# Designing a nanobody against a plasmid stabilization system protein

The target was a plasmid stabilization system protein from Alphaproteobacteria.

Target sequence: MPKPWRLTRQAERSLVEIARWTLETFGPRQAEAYEADLIARCAAIAAGEAPSQDCRRLIDPDLPEDLRFTRAGQHFIVFVEMPDQVVVVDVLHSRSDLPRRLASLGPRKDPEQH

Starting nanobody, numbered sequentially along the chain: QLQLVETGGGLVKPGGSLRLSCVVSGFTVSGYSMAWVRQAPGKELEWVSDIQSELGDIYYADSVKGRFTISTDNAKNTLYLQMSSLKPEDTAVYYCARVDYDGYYPKFYWGQGTQVTVSS

This is the structural model for those sequences.
């Protein structure tokens, strides 16, 4: 059975930024189609039908252990798979500086403790 | 039933100001990213500005930064675009828009548009 899935507010904001760029570059029909492809990949992730990779291993060892990503077109869908749901935490261009863009998801260190 | 209705367009001289309004029904404006998108005659759509009120995130196109201000009034369920220092290049139909991610198919919802004409 596929898990339920959802977008965080940040992931929705990133989808709006993608829609803006795609609409200006290719027009509204292509923007809707590309956004639909991204959403379909989110559904495939939740259904266990999309291969994914470990962000800690391939991007930055300071990222959460359960953070994964999957390519969709020119973007990576970044998500956490929980026992009861999949949470899409961001959608980032595949050529972006992924460690920098994902840094806020890493462990927060108290400067007085280290 | 979702409705977005733009008003406030008109004819204005260069350097003038206008405030566009988008009255929204069928959803709460603060819960979604809302945008202003314009189309000049014979040209492609241009994304002017967007706002997500709950995140406090605002975007402006470089062509309008410092001249246009996007805002919402949640009590009136209304999106605004305050335009100042208007130029002939700002002449366009301005659309209020929302992108819906709640279904399997993201959908752009558009108002009917309001005409802004900047002319001497």
């Amino acid at each position: 059975m596929p898990k339920p899935w959802r977008l965080t507010r940040q992931a929705e904001r990133s989808l709006v930024e993608i829609a803006r760029w795609t609409l200006e570059t290719f027009g509204p029909r292509q923007a809707e189609a590309y956004e639909a492809d991204l959403i379909a990949r989110c559904a495939a992730i939740a259904a266990g039908e999309a291969p994914s990779q470990d962000c800690r291993r391939l991007i930055d060892p300071d990222l959460p252990e359960d953070l994964r990503f999957t390519r969709a077109g020119q973007h990576f869908i970044v998500f956490v798979e929980m026992p009861d749901q999949v949470v899409v935490v961001d959608v980032l261009h595949s050529r972006s500086d992924l460690p920098r863009r994902l840094a806020s998801l890493g462990p927060r260190k108290d400067p007085e403790q280290h | 039933q979702l409705q977005l209705v733009e008003t406030g367009g008109g004819l204005v001289k260069p350097g003038g100001s206008l405030r566009l309004s988008c009255v929204v029904s069928g959803f709460t404006v603060s819960g979604y990213s809302m945008a202003w998108v314009r189309q000049a005659p014979g040209k492609e759509l241009e994304w002017v500005s967007d706002i997500q009120s709950e995140l406090g995130d605002i975007y402006y196109a470089d062509s309008v930064k410092g001249r246009f201000t996007i805002s919402t009034d949640n009590a009136k369920n209304t999106l605004y675009l305050q335009m100042s220092s208007l130029k002939p290049e700002d002449t366009a139909v301005y659309y209020c828009a929302r992108v819906d991610y709640d279904g399997y198919y993201p959908k752009f919802y558009w108002g009917q548009g309001t005409q802004v004409t900047v002319s001497s």

All structures and changes in binding described here came from computation, not from measurement.

1. The starting nanobody, the initial template, received glutamine 52 to leucine, serine 53 to glutamate and tyrosine 105 to glycine. In CDR2, Gln52 had grazed target Arg9 and Ser53 had no lasting contact; in CDR3, Tyr105 had brushed target Ala36. The variant ranked lower. Leu52 only skimmed target Arg13, and the other new residues found no partner. Binder Ser33 lost target Val16, while binder Phe108 lost target Leu23 and a backbone hydrogen bond to Glu32, suggesting that the loops had shifted.

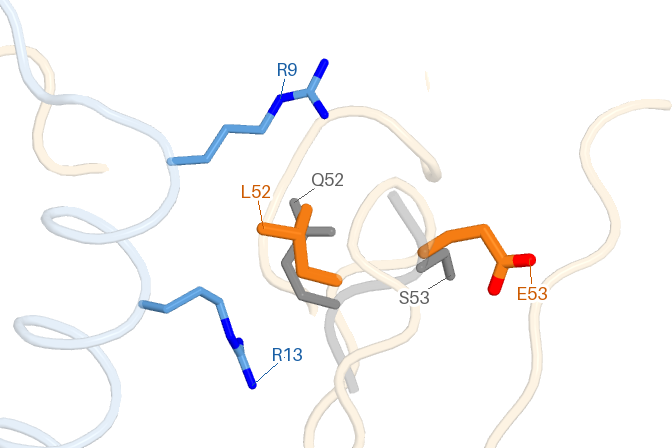
Glutamine 52 to leucine and serine 53 to glutamate, with old side chains gray, new ones orange, and target Arg9 and Arg13 blue. Only one of the repeated predictions is pictured each time, with dashes for its possible hydrogen bonds; only those that persist from model to model count as bonds in the text.

2. The next variant combined aspartate 57 to serine, tyrosine 59 to glycine and lysine 107 to glutamine. In CDR2, Asp57 had formed a salt bridge with target Arg13 and Tyr59 had rested against Arg20; Lys107 in CDR3 had grazed target Glu32. The combination was predicted to be strongly deleterious, and no reliable complex emerged. Stripping partners from both arginines was a plausible cause.

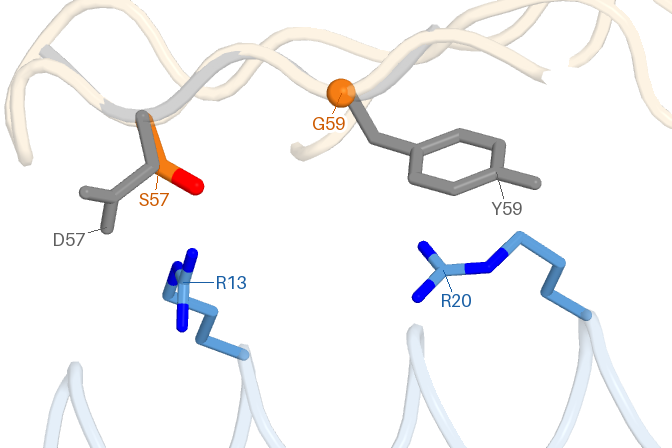
Aspartate 57 to serine and tyrosine 59 to glycine, overlaid on the template's pose beside target Arg13 and Arg20.

3. Glutamate 54 to arginine accompanied aspartate 57 to glutamate and tyrosine 101 to phenylalanine. Glu54 and Asp57 in CDR2 had paired with target Arg9 and Arg13, respectively. Tyr101 in CDR3 had lain against target Leu7, Leu15, Val16, Glu35 and Ile39, hydrogen bonding to Glu35 and the Leu15 backbone. The predicted effect was neutral, and the template was kept. Arg54 bridged to target Glu12, Glu57 still paired with Arg13, and Phe101 retained some packing without the hydroxyl's hydrogen bonds. Elsewhere, binder Trp47 and Gln52 gained packing, while Ser33 and Leu55 lost some and Asp50 lost its bridge to target Arg20. Gains and losses may have cancelled.

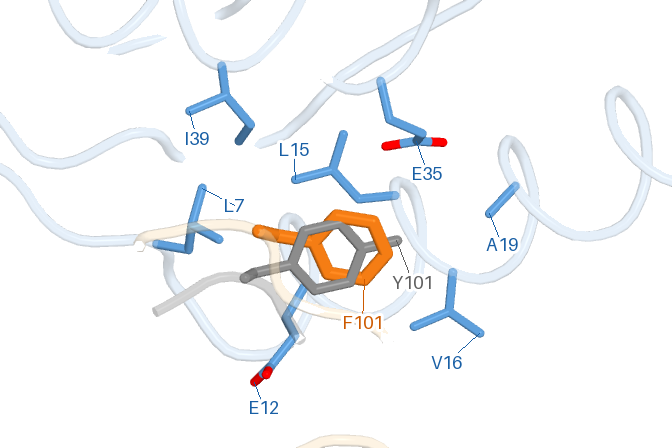
Tyrosine 101 to phenylalanine among target Leu7, Leu15, Val16, Glu35 and Ile39.

4. Serine 33 to threonine in CDR1 joined aspartate 50 to glutamate and tyrosine 59 to leucine in CDR2. Ser33 had touched target Val16, while Asp50 and Tyr59 had held target Arg20 by charge and packing. This variant ranked far lower and could not be placed with confidence. A longer acid and a missing aromatic ring may have spoiled the fit around Arg20.

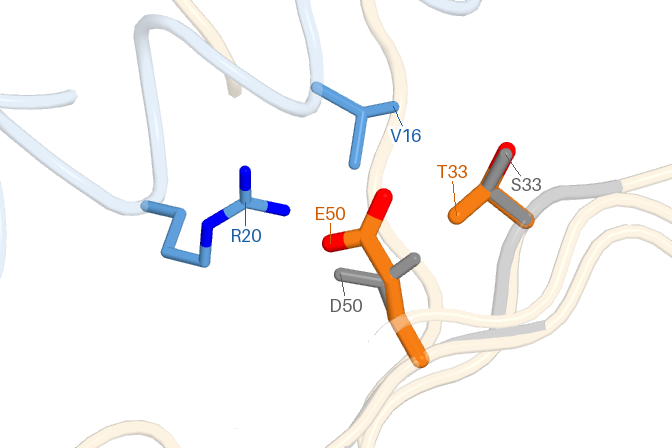
Aspartate 50 to glutamate and serine 33 to threonine, overlaid on the template's pose near target Val16 and Arg20.

5. Aspartate 50 to tyrosine and tyrosine 59 to aspartate exchanged the partners of target Arg20, while tyrosine 101 to phenylalanine altered the ring beside target Leu15 and Glu35. The set was predicted to be very harmful, leaving the binding geometry uncertain. Since Phe101 had appeared in a neutral variant, the exchange was the likelier cause: an acid and a ring probably needed particular positions around the arginine.

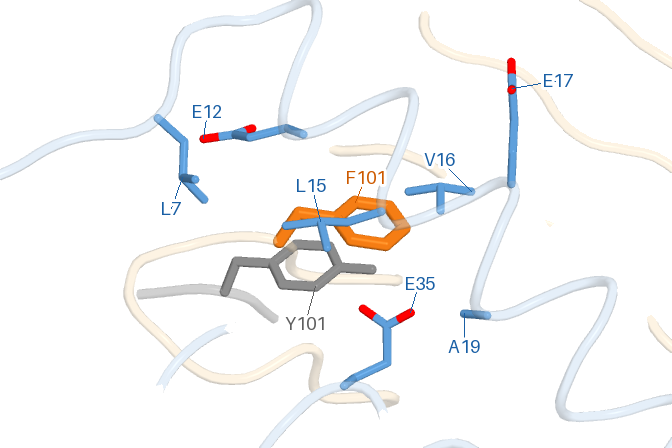
Tyrosine 101 to phenylalanine, superimposed on the template's pose near target Leu15, Val16 and Glu35.

6. CDR3 received tyrosine 101 to arginine, glycine 103 to phenylalanine and proline 106 to tyrosine. Tyr101 had covered the largely nonpolar patch around target Leu15, Gly103 had grazed target Ile39, and Pro106 had sat against target Glu35, Ala36 and Ile39. The result ranked far lower, with no dependable structure for the complex. Added bulk, or a charge on that patch, could have been responsible.

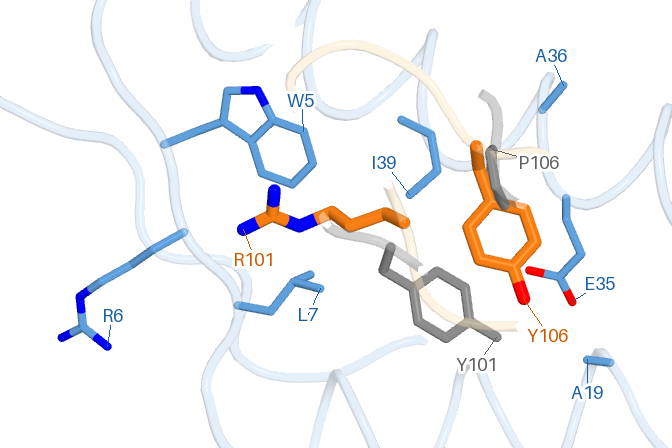
Tyrosine 101 to arginine and proline 106 to tyrosine, with target Leu7, Glu35, Ala36 and Ile39.

7. Aspartate 57 to lysine, tyrosine 59 to aspartate and proline 106 to tyrosine replaced residues that had contacted target Arg13, Arg20 and the helix around Ala36, respectively. Together they were predicted to be highly deleterious. The model settled on no clear orientation. Lys57 might have repelled target Arg13, although losing the ring at 59 or crowding at 106 were also possible causes.

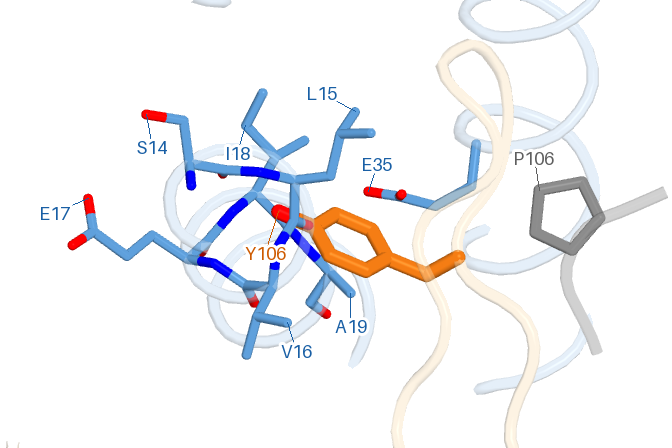
Proline 106 to tyrosine, overlaid on the template's pose near target Leu15, Val16, Ala19 and Glu35.

8. Glycine 31 to serine in CDR1 came with glutamine 52 to glutamate and glutamate 54 to aspartate. Gly31 and Gln52 had lightly touched target Arg9, and Glu54 had formed a salt bridge with it. The variant ranked far lower, and there were no trustworthy contacts to explain why. One possibility was repulsion between Glu52 and target Glu12.

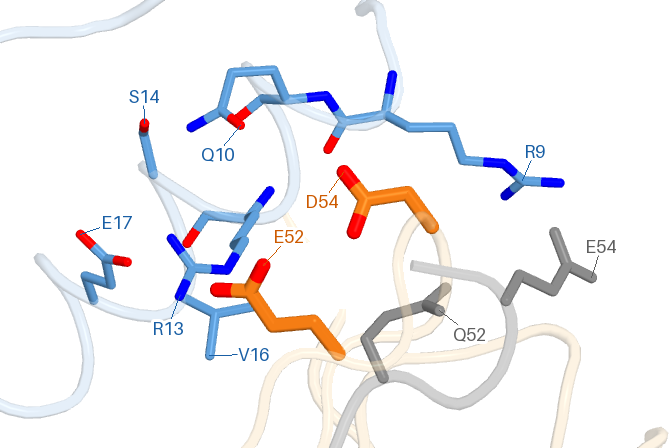
Glutamine 52 to glutamate and glutamate 54 to aspartate, superimposed on the template's pose near target Arg9, Arg13 and Val16.

9. Glutamate 54 to lysine, proline 106 to glycine and phenylalanine 108 to isoleucine were tried together. Glu54 had paired with target Arg9, and Pro106 had met the helix around Ala36. Phe108 in CDR3 had nestled among target Ala19, Leu23, Ala31 and Glu32. The variant was predicted to be harmful. Lys54 had no stable partner, and Gly106 and Ile108 made only glancing contacts. Binder Gln52 gained packing against target Arg13 as binder Leu55 and Asp57 lost theirs. Isoleucine probably could not fill the ring's space, and the lost salt bridge may have contributed.

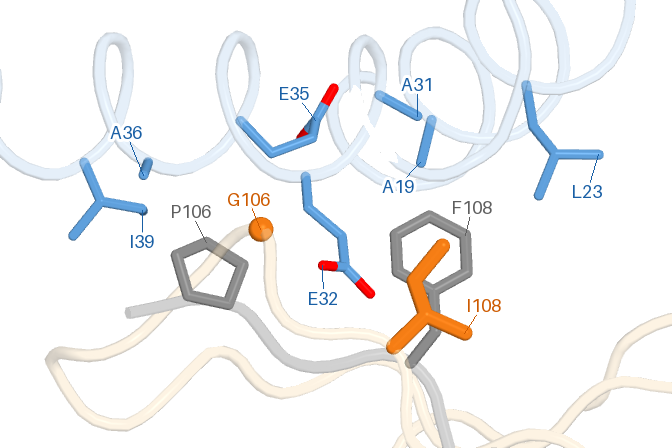
Phenylalanine 108 to isoleucine and proline 106 to glycine, with target Ala19, Leu23, Glu32 and Ala36.

10. This variant carried glycine 31 to threonine, aspartate 50 to glutamate and aspartate 57 to tyrosine. Gly31 had brushed target Arg9, while Asp50 and Asp57 had bridged to target Arg20 and Arg13. It ranked far lower and yielded no convincing complex. Removing one acid and lengthening the other may have disturbed charge pairing along the helix.

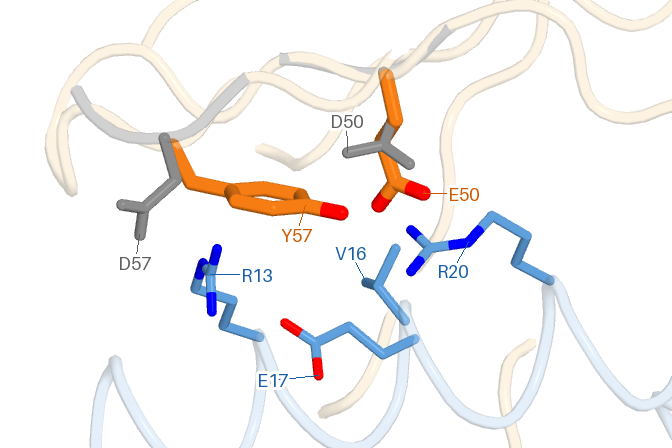
Aspartate 57 to tyrosine and aspartate 50 to glutamate, overlaid on the template's pose beside target Arg13 and Arg20.

11. Glutamine 52 to tryptophan was combined with tyrosine 59 to glutamine and proline 106 to leucine. The old residues had, in order, grazed target Arg9, leaned on Arg20 and met the helix around Ala36. A strongly deleterious effect was predicted, with the nanobody's placement unresolved. Larger side chains at 52 and 106 may not have fitted, and target Arg20 had again lost its aromatic neighbor.

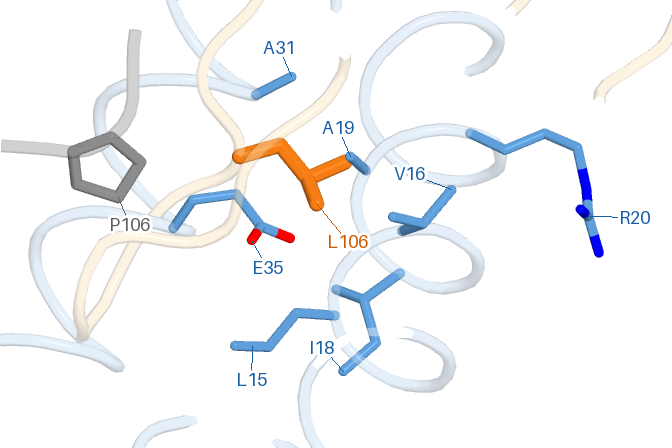
Proline 106 to leucine, superimposed on the template's pose near target Leu15, Ala19, Ala31 and Glu35.

12. Leucine 55 to isoleucine accompanied proline 106 to glycine and phenylalanine 108 to isoleucine. Leu55 in CDR2 had lain against target Arg9 and Arg13, while Pro106 and Phe108 had covered the target helix from Ala31 to Ile39. The variant ranked far lower, without a reliable bound arrangement. It shared its CDR3 substitutions with variant 9, so the steeper fall might have reflected isoleucine's branching near the backbone at 55, though position 54 also differed.

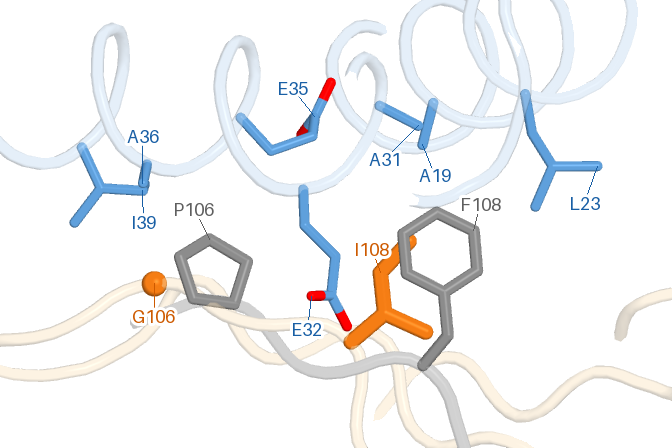
Phenylalanine 108 to isoleucine and proline 106 to glycine beside target Leu23, Ala31, Glu32 and Ile39.

13. Serine 53 to threonine joined leucine 55 to isoleucine and phenylalanine 108 to isoleucine. Ser53 had lacked a regular partner, Leu55 had touched target Arg9 and Arg13, and Phe108 had reached from target Ala19 to Glu32. The prediction was very harmful, and no binding mode stood out. With Pro106 intact, suspicion fell on the isoleucines shared with variant 12.

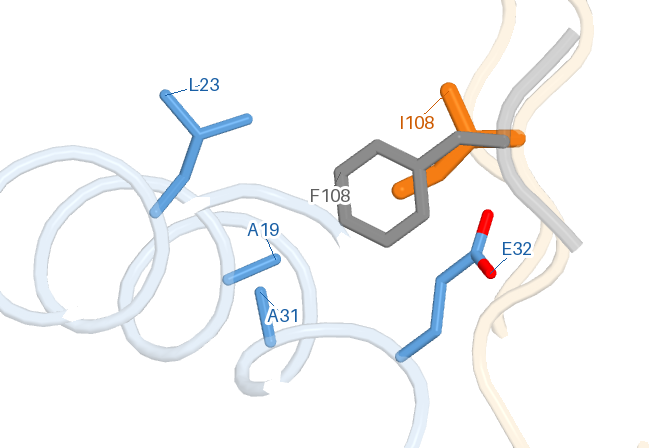
Phenylalanine 108 to isoleucine, overlaid on the template's pose among target Ala19, Leu23, Ala31 and Glu32.

14. Glutamine 52 to leucine came with leucine 55 to glutamine and proline 106 to glycine. Gln52 had grazed target Arg9, Leu55 had rested on Arg9 and Arg13, and Pro106 on Glu35, Ala36 and Ile39. The variant ranked higher and became the template. Leu52 lay against target Glu12, Arg13 and Val16, whereas Gln55 made no lasting contact and Gly106 only light ones. Binder Ser33 traded target Val16 for a hydrogen bond to Glu12, and binder Trp47 and Asp50 gained packing against target Ala19 and Val16, respectively. Binder Glu54 lost its salt bridge, and Asp57 its packing on target Arg13. Better nonpolar contact around Val16 plausibly outweighed these losses. Yet Leu52 had hardly reached the target in variant 1, so any benefit probably depended on its neighbors.

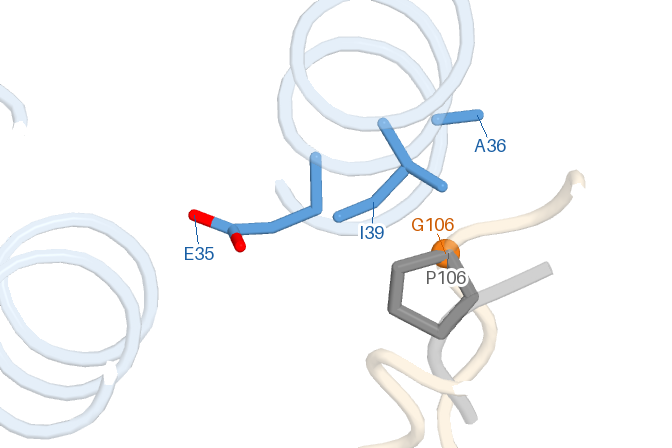
Proline 106 to glycine beside target Glu35, Ala36 and Ile39.

15. The new template received glycine 31 to aspartate in CDR1, with valine 99 to isoleucine and aspartate 100 to leucine in CDR3. Val99 had brushed target Ala19, and the others had no persistent contacts. The substitutions were predicted to be beneficial, and all were carried forward. Leu100 settled against target Glu12 and Leu15, Ile99 skimmed target Val16 and Ala19, and Asp31 stayed unengaged; binder Tyr101 lost target Leu7. Although not tested alone, Leu100 was the likeliest contributor, since it replaced an acid near a target glutamate with a side chain able to cover nonpolar surface.

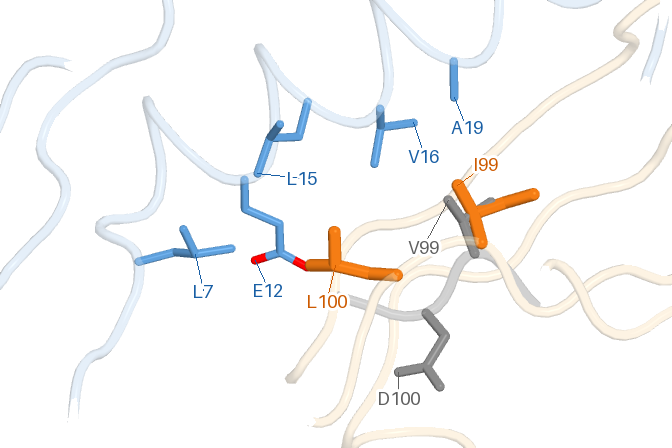
Aspartate 100 to leucine and valine 99 to isoleucine, with target Glu12, Leu15, Val16 and Ala19.

16. Serine 53 to alanine was combined with leucine 100 to aspartate and phenylalanine 108 to isoleucine. In this template, Ser53 had hydrogen bonded to target Arg9 and Glu12, Leu100 had covered Glu12 and Leu15, and Phe108 had contacted Ala19, Ala31, Glu32 and Glu35. The variant ranked far lower and was set aside. Ala53 merely grazed target Glu12, Asp100 had no stable partner, and Ile108 only brushed target Glu32. Binder Ile99 and Tyr101 gained packing, apparently too little to offset the lost hydrogen bonds and nonpolar contacts.

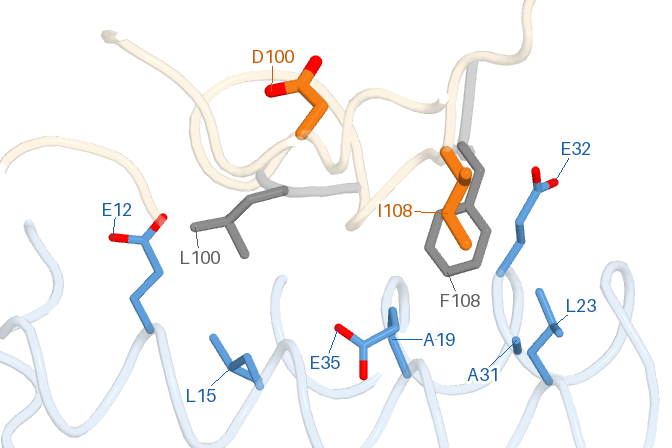
Phenylalanine 108 to isoleucine and leucine 100 to aspartate, with target Glu12, Leu15, Ala19 and Glu32.

The best design was variant 15, which ranked far higher than the start and had a confidently predicted interface. It carried glycine 31 to aspartate, glutamine 52 to leucine, leucine 55 to glutamine, valine 99 to isoleucine, aspartate 100 to leucine and proline 106 to glycine.

Final sequence: QLQLVETGGGLVKPGGSLRLSCVVSGFTVSDYSMAWVRQAPGKELEWVSDILSEQGDIYYADSVKGRFTISTDNAKNTLYLQMSSLKPEDTAVYYCARILYDGYYGKFYWGQGTQVTVSS

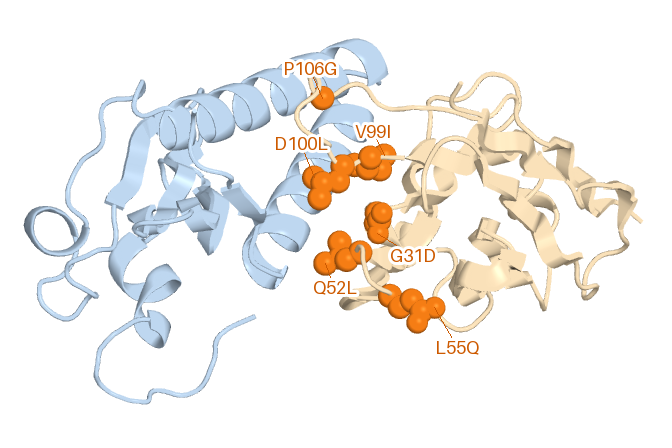
The whole final complex, with the target pale blue, the nanobody pale orange and side chains that differ from the start as orange spheres.

The predictions favored a binder that covered the target's helices with nonpolar side chains: leucines at 52 and 100 around target Glu12, Leu15 and Val16, an aromatic ring at 101 against target Glu35 and Ile39, and phenylalanine at 108 between target Ala19 and Glu32. Framework Leu45, Trp47 and Trp110, never varied, gathered around target Leu23. Small polar serines at 33 and 53 supplied hydrogen bonds to target Glu12, with Ser53 also reaching Arg9.

The predictions also favored keeping binder Tyr59 against target Arg20 and binder Asp50 beside target Val16, since every variant that changed either ranked far lower. They argued against isoleucine at 55 or 108, bulky residues at 106 and a return to aspartate at 100. Because substitutions always came in groups, each of these preferences remained an inference from combinations.